# A minibinder against 3-hydroxyacyl-[acyl-carrier-protein] dehydratase

The starting design was a 66-residue minibinder that laid two helices, a short strand and a loop against its target, a 3-hydroxyacyl-[acyl-carrier-protein] dehydratase from Dyadobacter. All structures and binding effects described here were computed, and none was measured.

Target sequence: MNTLLNHLYSIENLAGTDTSLTASIRLNADHAVYLGHFPGNPITPGVVQMDFVKEALQQQLGRKLRMKSMKTCKFLQIVNPTETPVLNLEINFNDGEFLEVSAAGVYGETVYFKMQSSYV

Starting design: QEELDLRFAANGEVTFNLDYDELDELIQLGMEDEEAFRRILRRIARRNPQIAREIYFLWRAEKAAQ

Modelled complex:
């Protein structure tokens, strides 16, 4: 059951190859999480940003993924849904014994997050 | 063999030792069994207190929508 995808955000313009993926994330600034996180200053949770990457990969690969590890994760700029209603994903991956992933969330010249992760 | 372009984070590395591998499942558990959910969040918080707090806010939002 999805509590985030198509409620807090949606995925648009998904395109990829066997080793790469781009997509646009459209945020729902009216989602109830932003009332508590934080009043008057909406900040997209880092775990939601991790979910963008997993869900985009699941759509590209056509299979369910479960996170094995998050080797690195850096949140470089705050993702405010009213200032940055759309965030673009740039993902490189290697689908071997485990799915190994390097991902970034960007808009314009700004990098909002970078992460390296693996999935089963 | 493809080499991953792994970049070392200047501000360190976040490594999950999670008792869950799917965020939606954890939030749904919290809707059904709050005690189990809070136990899992405490384990997550020992390594990643900010991550545990974010999951808590997502659970609060889901409760408000129900």
């Amino acid at each position: 059951m999805n509590t985030l995808l198509n409620h807090l955000y949606s995925i648009e313009n998904l395109a990829g190859t066997d080793t790469s993926l781009t997509a646009s994330i459209r945020l729902n600034a009216d989602h109830a999480v932003y009332l508590g996180h934080f009043p008057g200053n909406p900040i997209t949770p880092g775990v939601v940003q991790m979910d963008f990457v997993k869900e985009a990969l699941q759509q590209q690969l056509g299979r369910k993924l479960r996170m094995k590890s998050m080797k690195t994760c850096k949140f470089l700029q705050i993702v405010n849904p009213t200032e940055t209603p759309v965030l673009n994903l740039e993902i490189n991956f290697n689908d071997g014994e485990f799915l190994e992933v390097s991902a970034a969330g960007v808009y314009g010249e700004t990098v909002y997050f970078k992460m390296q992760s693996s999935y089963v | 063999q493809e080499e991953l372009d792994l970049r070392f984070a200047a501000n360190g590395e976040v490594t999950f030792n999670l008792d869950y591998d799917e965020l939606d499942e954890l939030i749904q558990l919290g809707m059904e069994d709050e005690e189990a959910f809070r136990r899992i969040l405490r384990r997550i918080a020992r390594r990643n207190p900010q991550i545990a707090r974010e999951i808590y806010f997502l659970w609060r939002a889901e409760k408000a929508a129900q």

On binder helix 4, E54 hydrogen-bonded to the backbone of target G46 and V47, while F57, L58 and A61 covered a patch including target V33, G36, H37 and V48. Helix 2 placed L23 against target L4 and V47, and D24 beside the target's N terminus. The binder's strand met target T72 and C73, and the following loop reached target M50, K54, R66 and M67.

Changes always refer to binder residues. Each variant was made from, and compared with, the best design so far, called the parent.

## The helical face and its flanks

The first variant, E22Q/I51L/L58M, ranked far lower than the starting design. Binder E22 had formed a salt bridge with target K54, I51 had touched target V47, and L58 had rested on target L4, V33 and V48. A charge was removed and two nonpolar side chains were reshaped, but no reliable pose emerged to show which mattered.

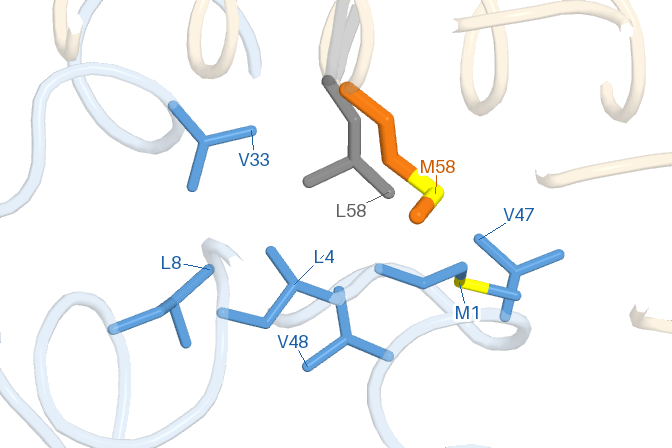
L58M near target L4, V33 and V48, with the old side chain gray, the new one orange and target residues blue. The close-ups each come from a single predicted structure, whose polar contacts are dashed; a bond that most other predictions lack is treated as absent in the text.

E3P left the ranking about level. The helix 1 glutamate had no consistent target contact, and proline only grazed target F75 and L76. The binder shifted, bringing its F8 against target M50, M70 and C73, to no net advantage.

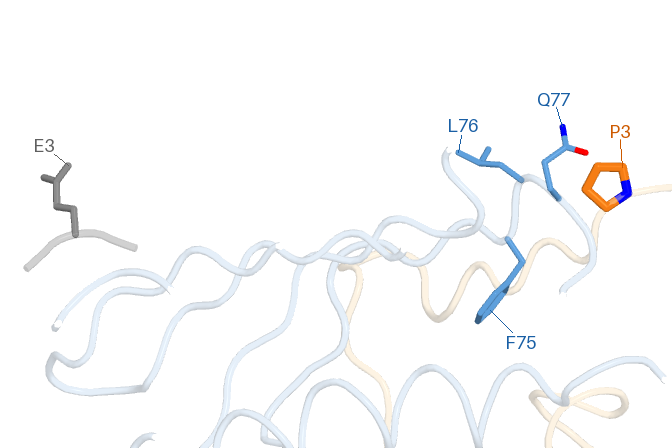
E3P near target F75, L76 and Q77, with the old binder superimposed on the new pose.

With T15L/F16L/D24T, the modelled interaction became much weaker. In a shifted pose, binder L15 merely brushed target M50, and position 16 left M50 for target K68. Binder D24 had hydrogen-bonded to target T3, including its backbone, whereas threonine hardly reached the N-terminal segment. Losing those bonds was a plausible cost, though the loop changes could also have contributed.

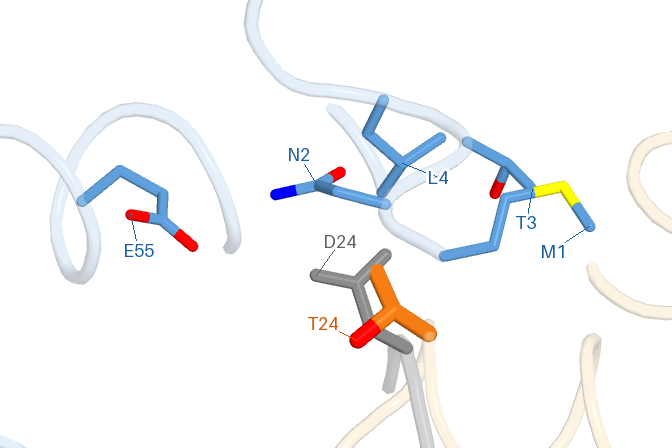
D24T beside target M1, N2, T3 and L4.

## The strand, the loop and helix 1

A10Q/F16Y/I51K was predicted to impair binding. Binder position 10 stayed off the target, and Y16 lost the contact phenylalanine had made with target M50. K51 still touched target V47, but it brought a charge to a nonpolar neighbor, which may have been unfavorable.

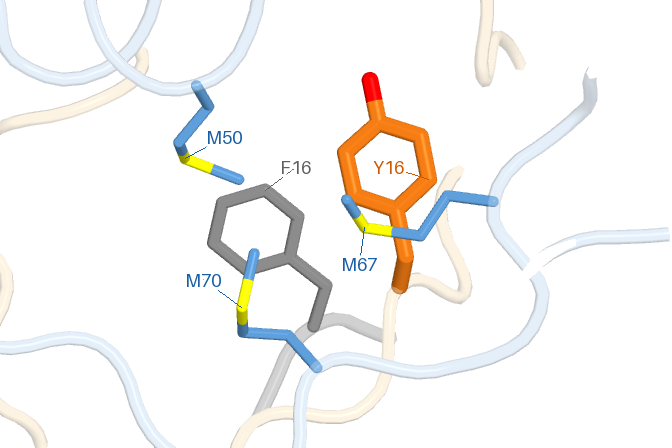
F16Y, from A10Q/F16Y/I51K, with target M50, M67 and M70.

E13T/F16Y/F57V ranked about the same as the parent. Here binder Y16 settled among target M50, M67 and M70, whose flexible side chains can accommodate an aromatic ring. Meanwhile T13 gave up target T72, and V57 kept target G36 but lost H37. Gains and losses may have cancelled, and the same tyrosine evidently sat differently depending on the accompanying changes.

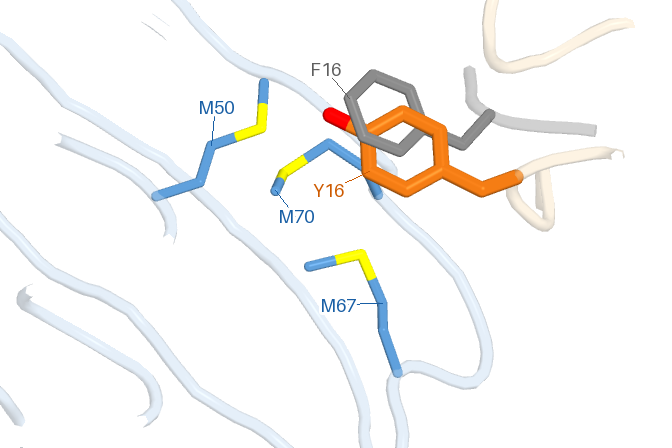
F16Y, from E13T/F16Y/F57V, with target M50, M67 and M70.

The modelled interaction weakened with E2Q/E13Q/E22P. Binder position 2 remained out of contact, Q13 left target T72, and P22 could not form the salt bridge to target K54. Both variants that removed E22 had now ranked lower, hinting that its charge was useful, although neither isolated it.

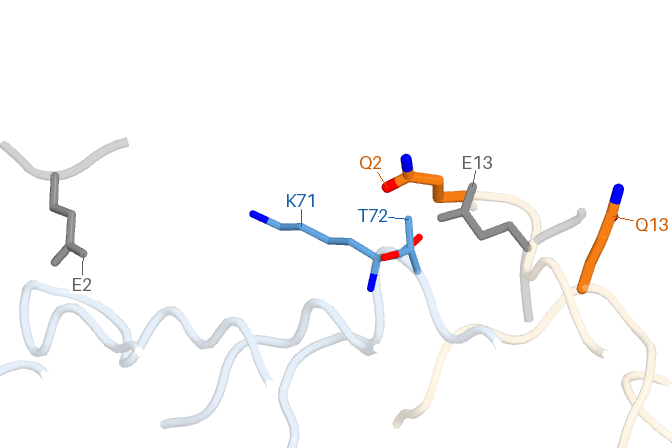
E13Q and E2Q with target K71 and T72, the old binder superimposed on the new pose.

R7E made no appreciable difference to predicted binding. Neither side chain held a contact with the target, which probably explains why this helix 1 position tolerated a charge reversal.

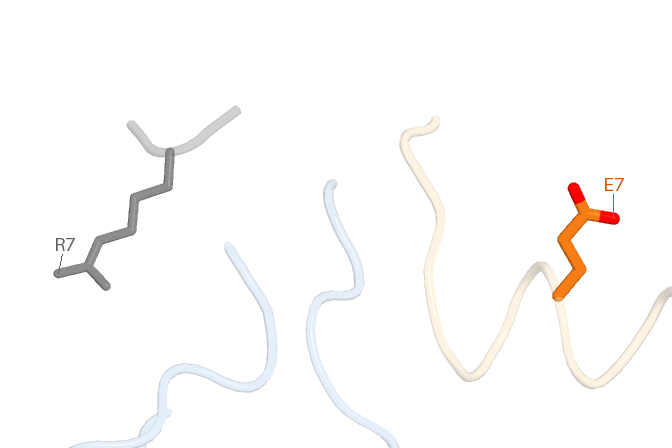
R7E, with the old binder superimposed on the new pose and no target residue near enough to draw.

## Polar contacts to the target backbone

E2R/E54W/L58G ranked far lower. Binder E2 had been out of contact, but the carboxylate of E54 had accepted hydrogen bonds from the backbone of target G46 and V47, which tryptophan cannot reproduce. Glycine removed the L58 side chain and tends to destabilize helices. Without a dependable pose, these remained chemical inferences.

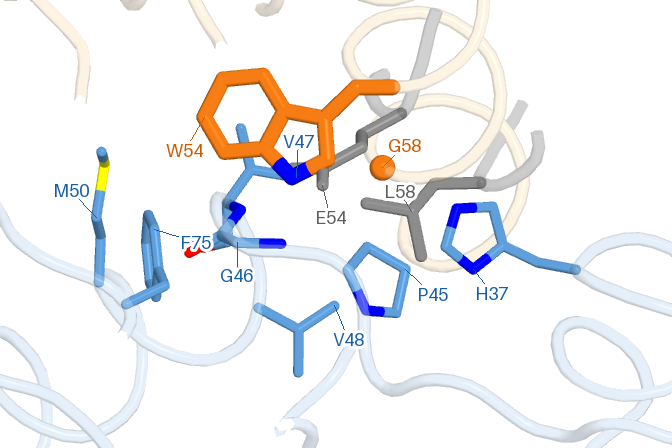
E54W and L58G with target H37, P45, G46, V47 and V48.

L4M/D21L/D24T was predicted to impair binding. Binder M4 gained a contact with target I78, but L21 lost both the salt bridge to target R66 and the backbone hydrogen bond to target M67. T24 touched target N2 without bonding to T3. The added packing apparently did not repay the polar losses.

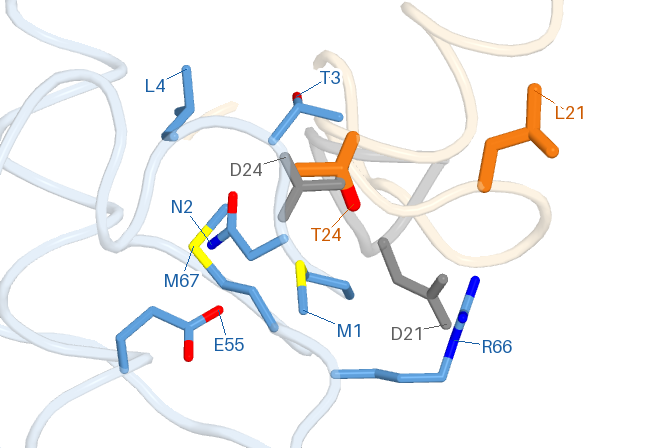
D24T and D21L with target N2, T3, R66 and M67.

On its own, D24F made the modelled interaction much weaker. The ring lay along target M1 through L4, but the hydrogen bonds to target T3 disappeared and the binder shifted. Aspartate was preferred despite the nearby negative charges of target D51 and E55. As with the threonine variants, this suggested that its hydrogen bonds mattered more than covering the surface.

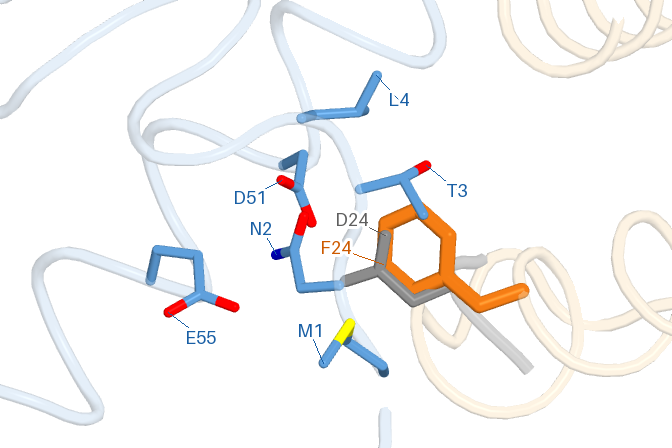
D24F with target M1 through L4, D51 and E55.

## The loop backbone and helix 4

N17P ranked higher and became the new parent. Neither asparagine nor proline kept a contact with the target, so the effect was presumably indirect: proline restricts the backbone and may have favored a useful loop shape. In the adjusted pose, binder Y20 met target M67, while F16 left target M50 and lay against M70 and K71.

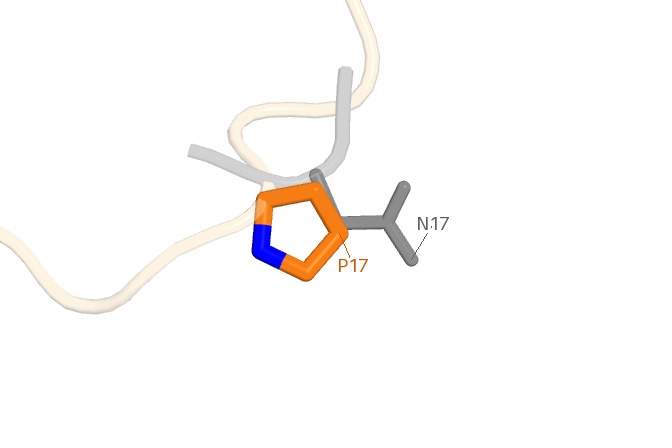
N17P, with no target residue near enough to draw.

Added to this parent, F57Q weakened the modelled interaction. Glutamine still touched target G36 and H37, but a flexible polar chain may cover that surface less well than a flat ring. The binder also moved, separating its F16, L18 and Y20 from target M70 and M67.

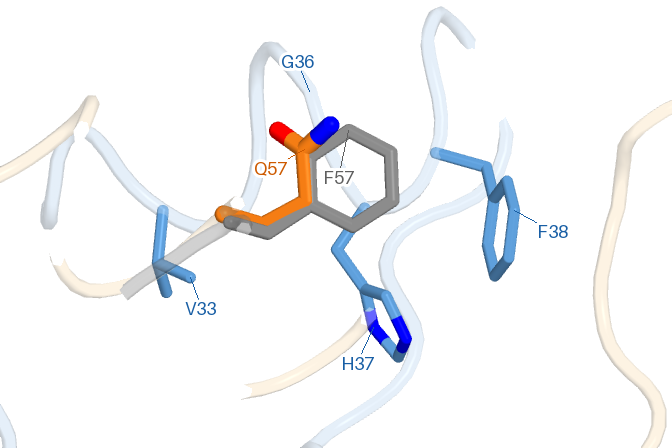
F57Q with target V33, G36, H37 and F38.

E13K/E54K/E62P was predicted to impair binding severely. Binder E13 had only skimmed the target, while E62 had touched target T3 from helix 4, where proline could disrupt the backbone. Lysine at 54 could not accept hydrogen bonds from target G46 and V47. As in the other variant lacking E54, no trustworthy pose was found.

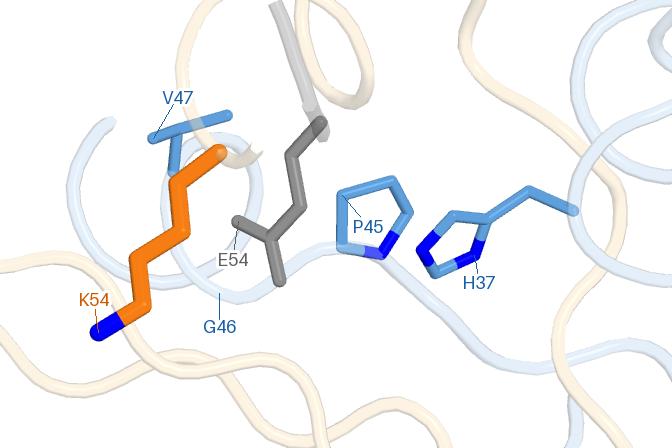
E54K near target H37, P45, G46 and V47, with the variant superimposed on the parent's pose.

L58I ranked far lower, although it only moved a methyl group. Leucine had reached target V33 and V48, whereas isoleucine, which branches closer to the backbone, kept only V48. The binder shifted, and its L18, Y20 and D21 lost their contacts with target M67. Together with the methionine and glycine variants, this suggested a site that needed leucine's particular shape.

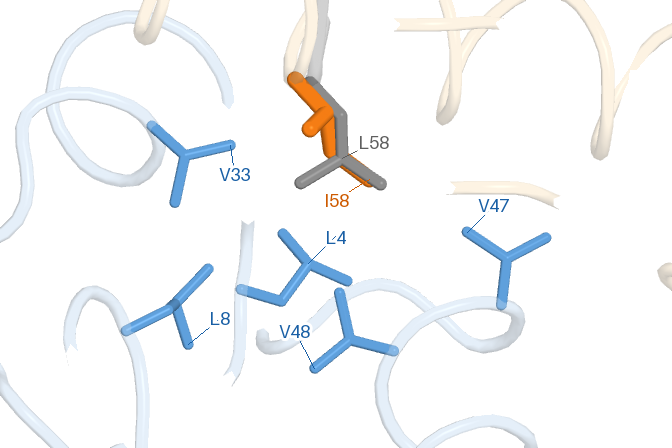
L58I with target L4, V33, V47 and V48.

## Helix 2 and the strand

With L23M, the modelled interaction grew weaker. Methionine kept target V47 but lost target L4, perhaps because an unbranched chain filled the space between them less well. In the new pose, binder D19 gained a salt bridge to target K54, but V14, F16 and L18 lost packing against the target.

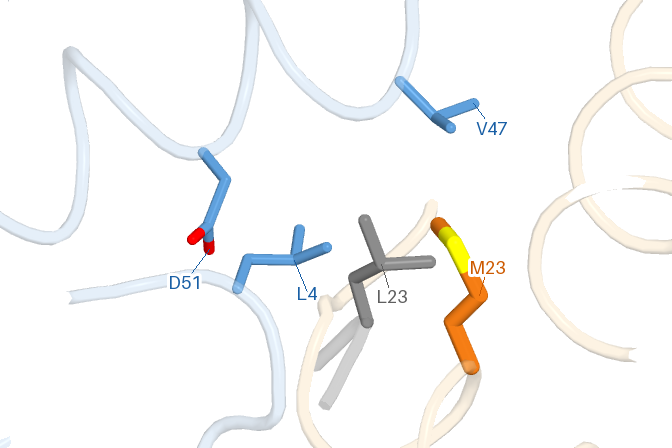
L23M with target L4, V47 and D51.

E2K/V14F/F57W ranked below the parent. In the parent's pose, binder E2 touched target F38, a contact lysine lost. F14 moved from target C73 to M50 and M70, while W57 stayed on target G36 and H37. The larger rings may have displaced the binder, whose loop again lost packing on target M67 and M70.

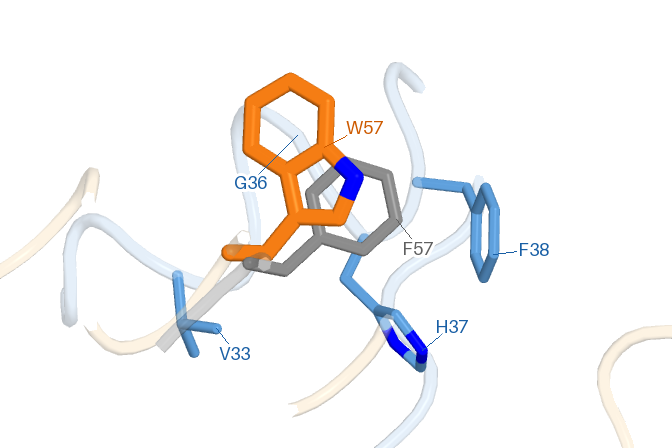
F57W with target V33, G36, H37 and F38.

N11G/F16K/Q28R was predicted to improve binding and was carried forward. Binder G11 kept the backbone hydrogen bond to target F75, R28 kept the bond to the backbone of target M1, and K16 only brushed target M70, where phenylalanine had packed. Elsewhere, binder D5 met target F38, A10 met target Q77, and E13 hydrogen-bonded to target T72, though some strand and loop packing was lost. The contacts did not single out a responsible change.

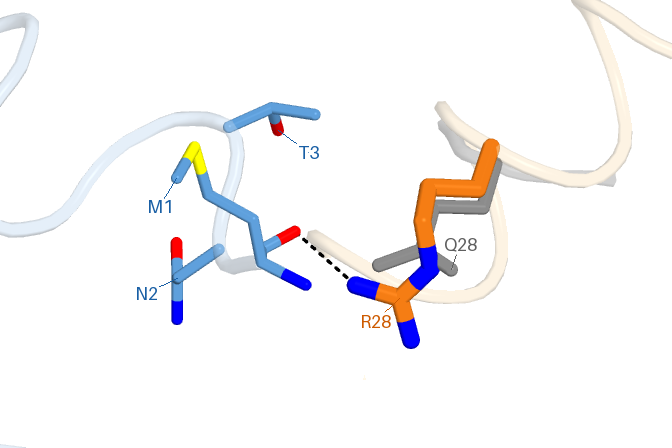
Q28R beside target M1, N2 and T3.

## The resulting interface

The best design, N11G/F16K/N17P/Q28R, ranked far higher than the start and had a confidently predicted interface.

Final design: QEELDLRFAAGGEVTKPLDYDELDELIRLGMEDEEAFRRILRRIARRNPQIAREIYFLWRAEKAAQ

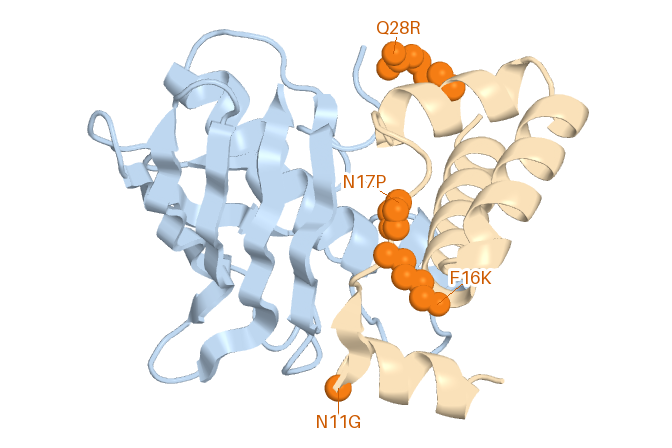
The final complex, with the target pale blue, the binder pale orange and side chains that differ from the start as orange spheres.

The predictions favored a small hydrogen-bond acceptor, aspartate, at binder position 24 against target T3. They also favored leucine at 58 against target V33 and V48, and at 23 between target L4 and V47. Phenylalanine at 57 suited target G36 and H37 better than glutamine, although valine was tolerated alongside other changes. With support only from combined changes, they favored glutamate at 54 facing the backbone of target G46 and V47, a nonpolar residue at 51, and acids at 21 and 22 near target R66 and K54.

Along the target's strands, the favored arrangement had backbone pairing with target C73 and F75, binder L18 among target M50, M67 and M70, and proline at binder position 17. Binder position 16 did not need a ring, and positions 3 and 7 tolerated change. The predictions argued against trading hydrogen bonds or salt bridges for nonpolar bulk, and against reshaping the leucines, even conservatively.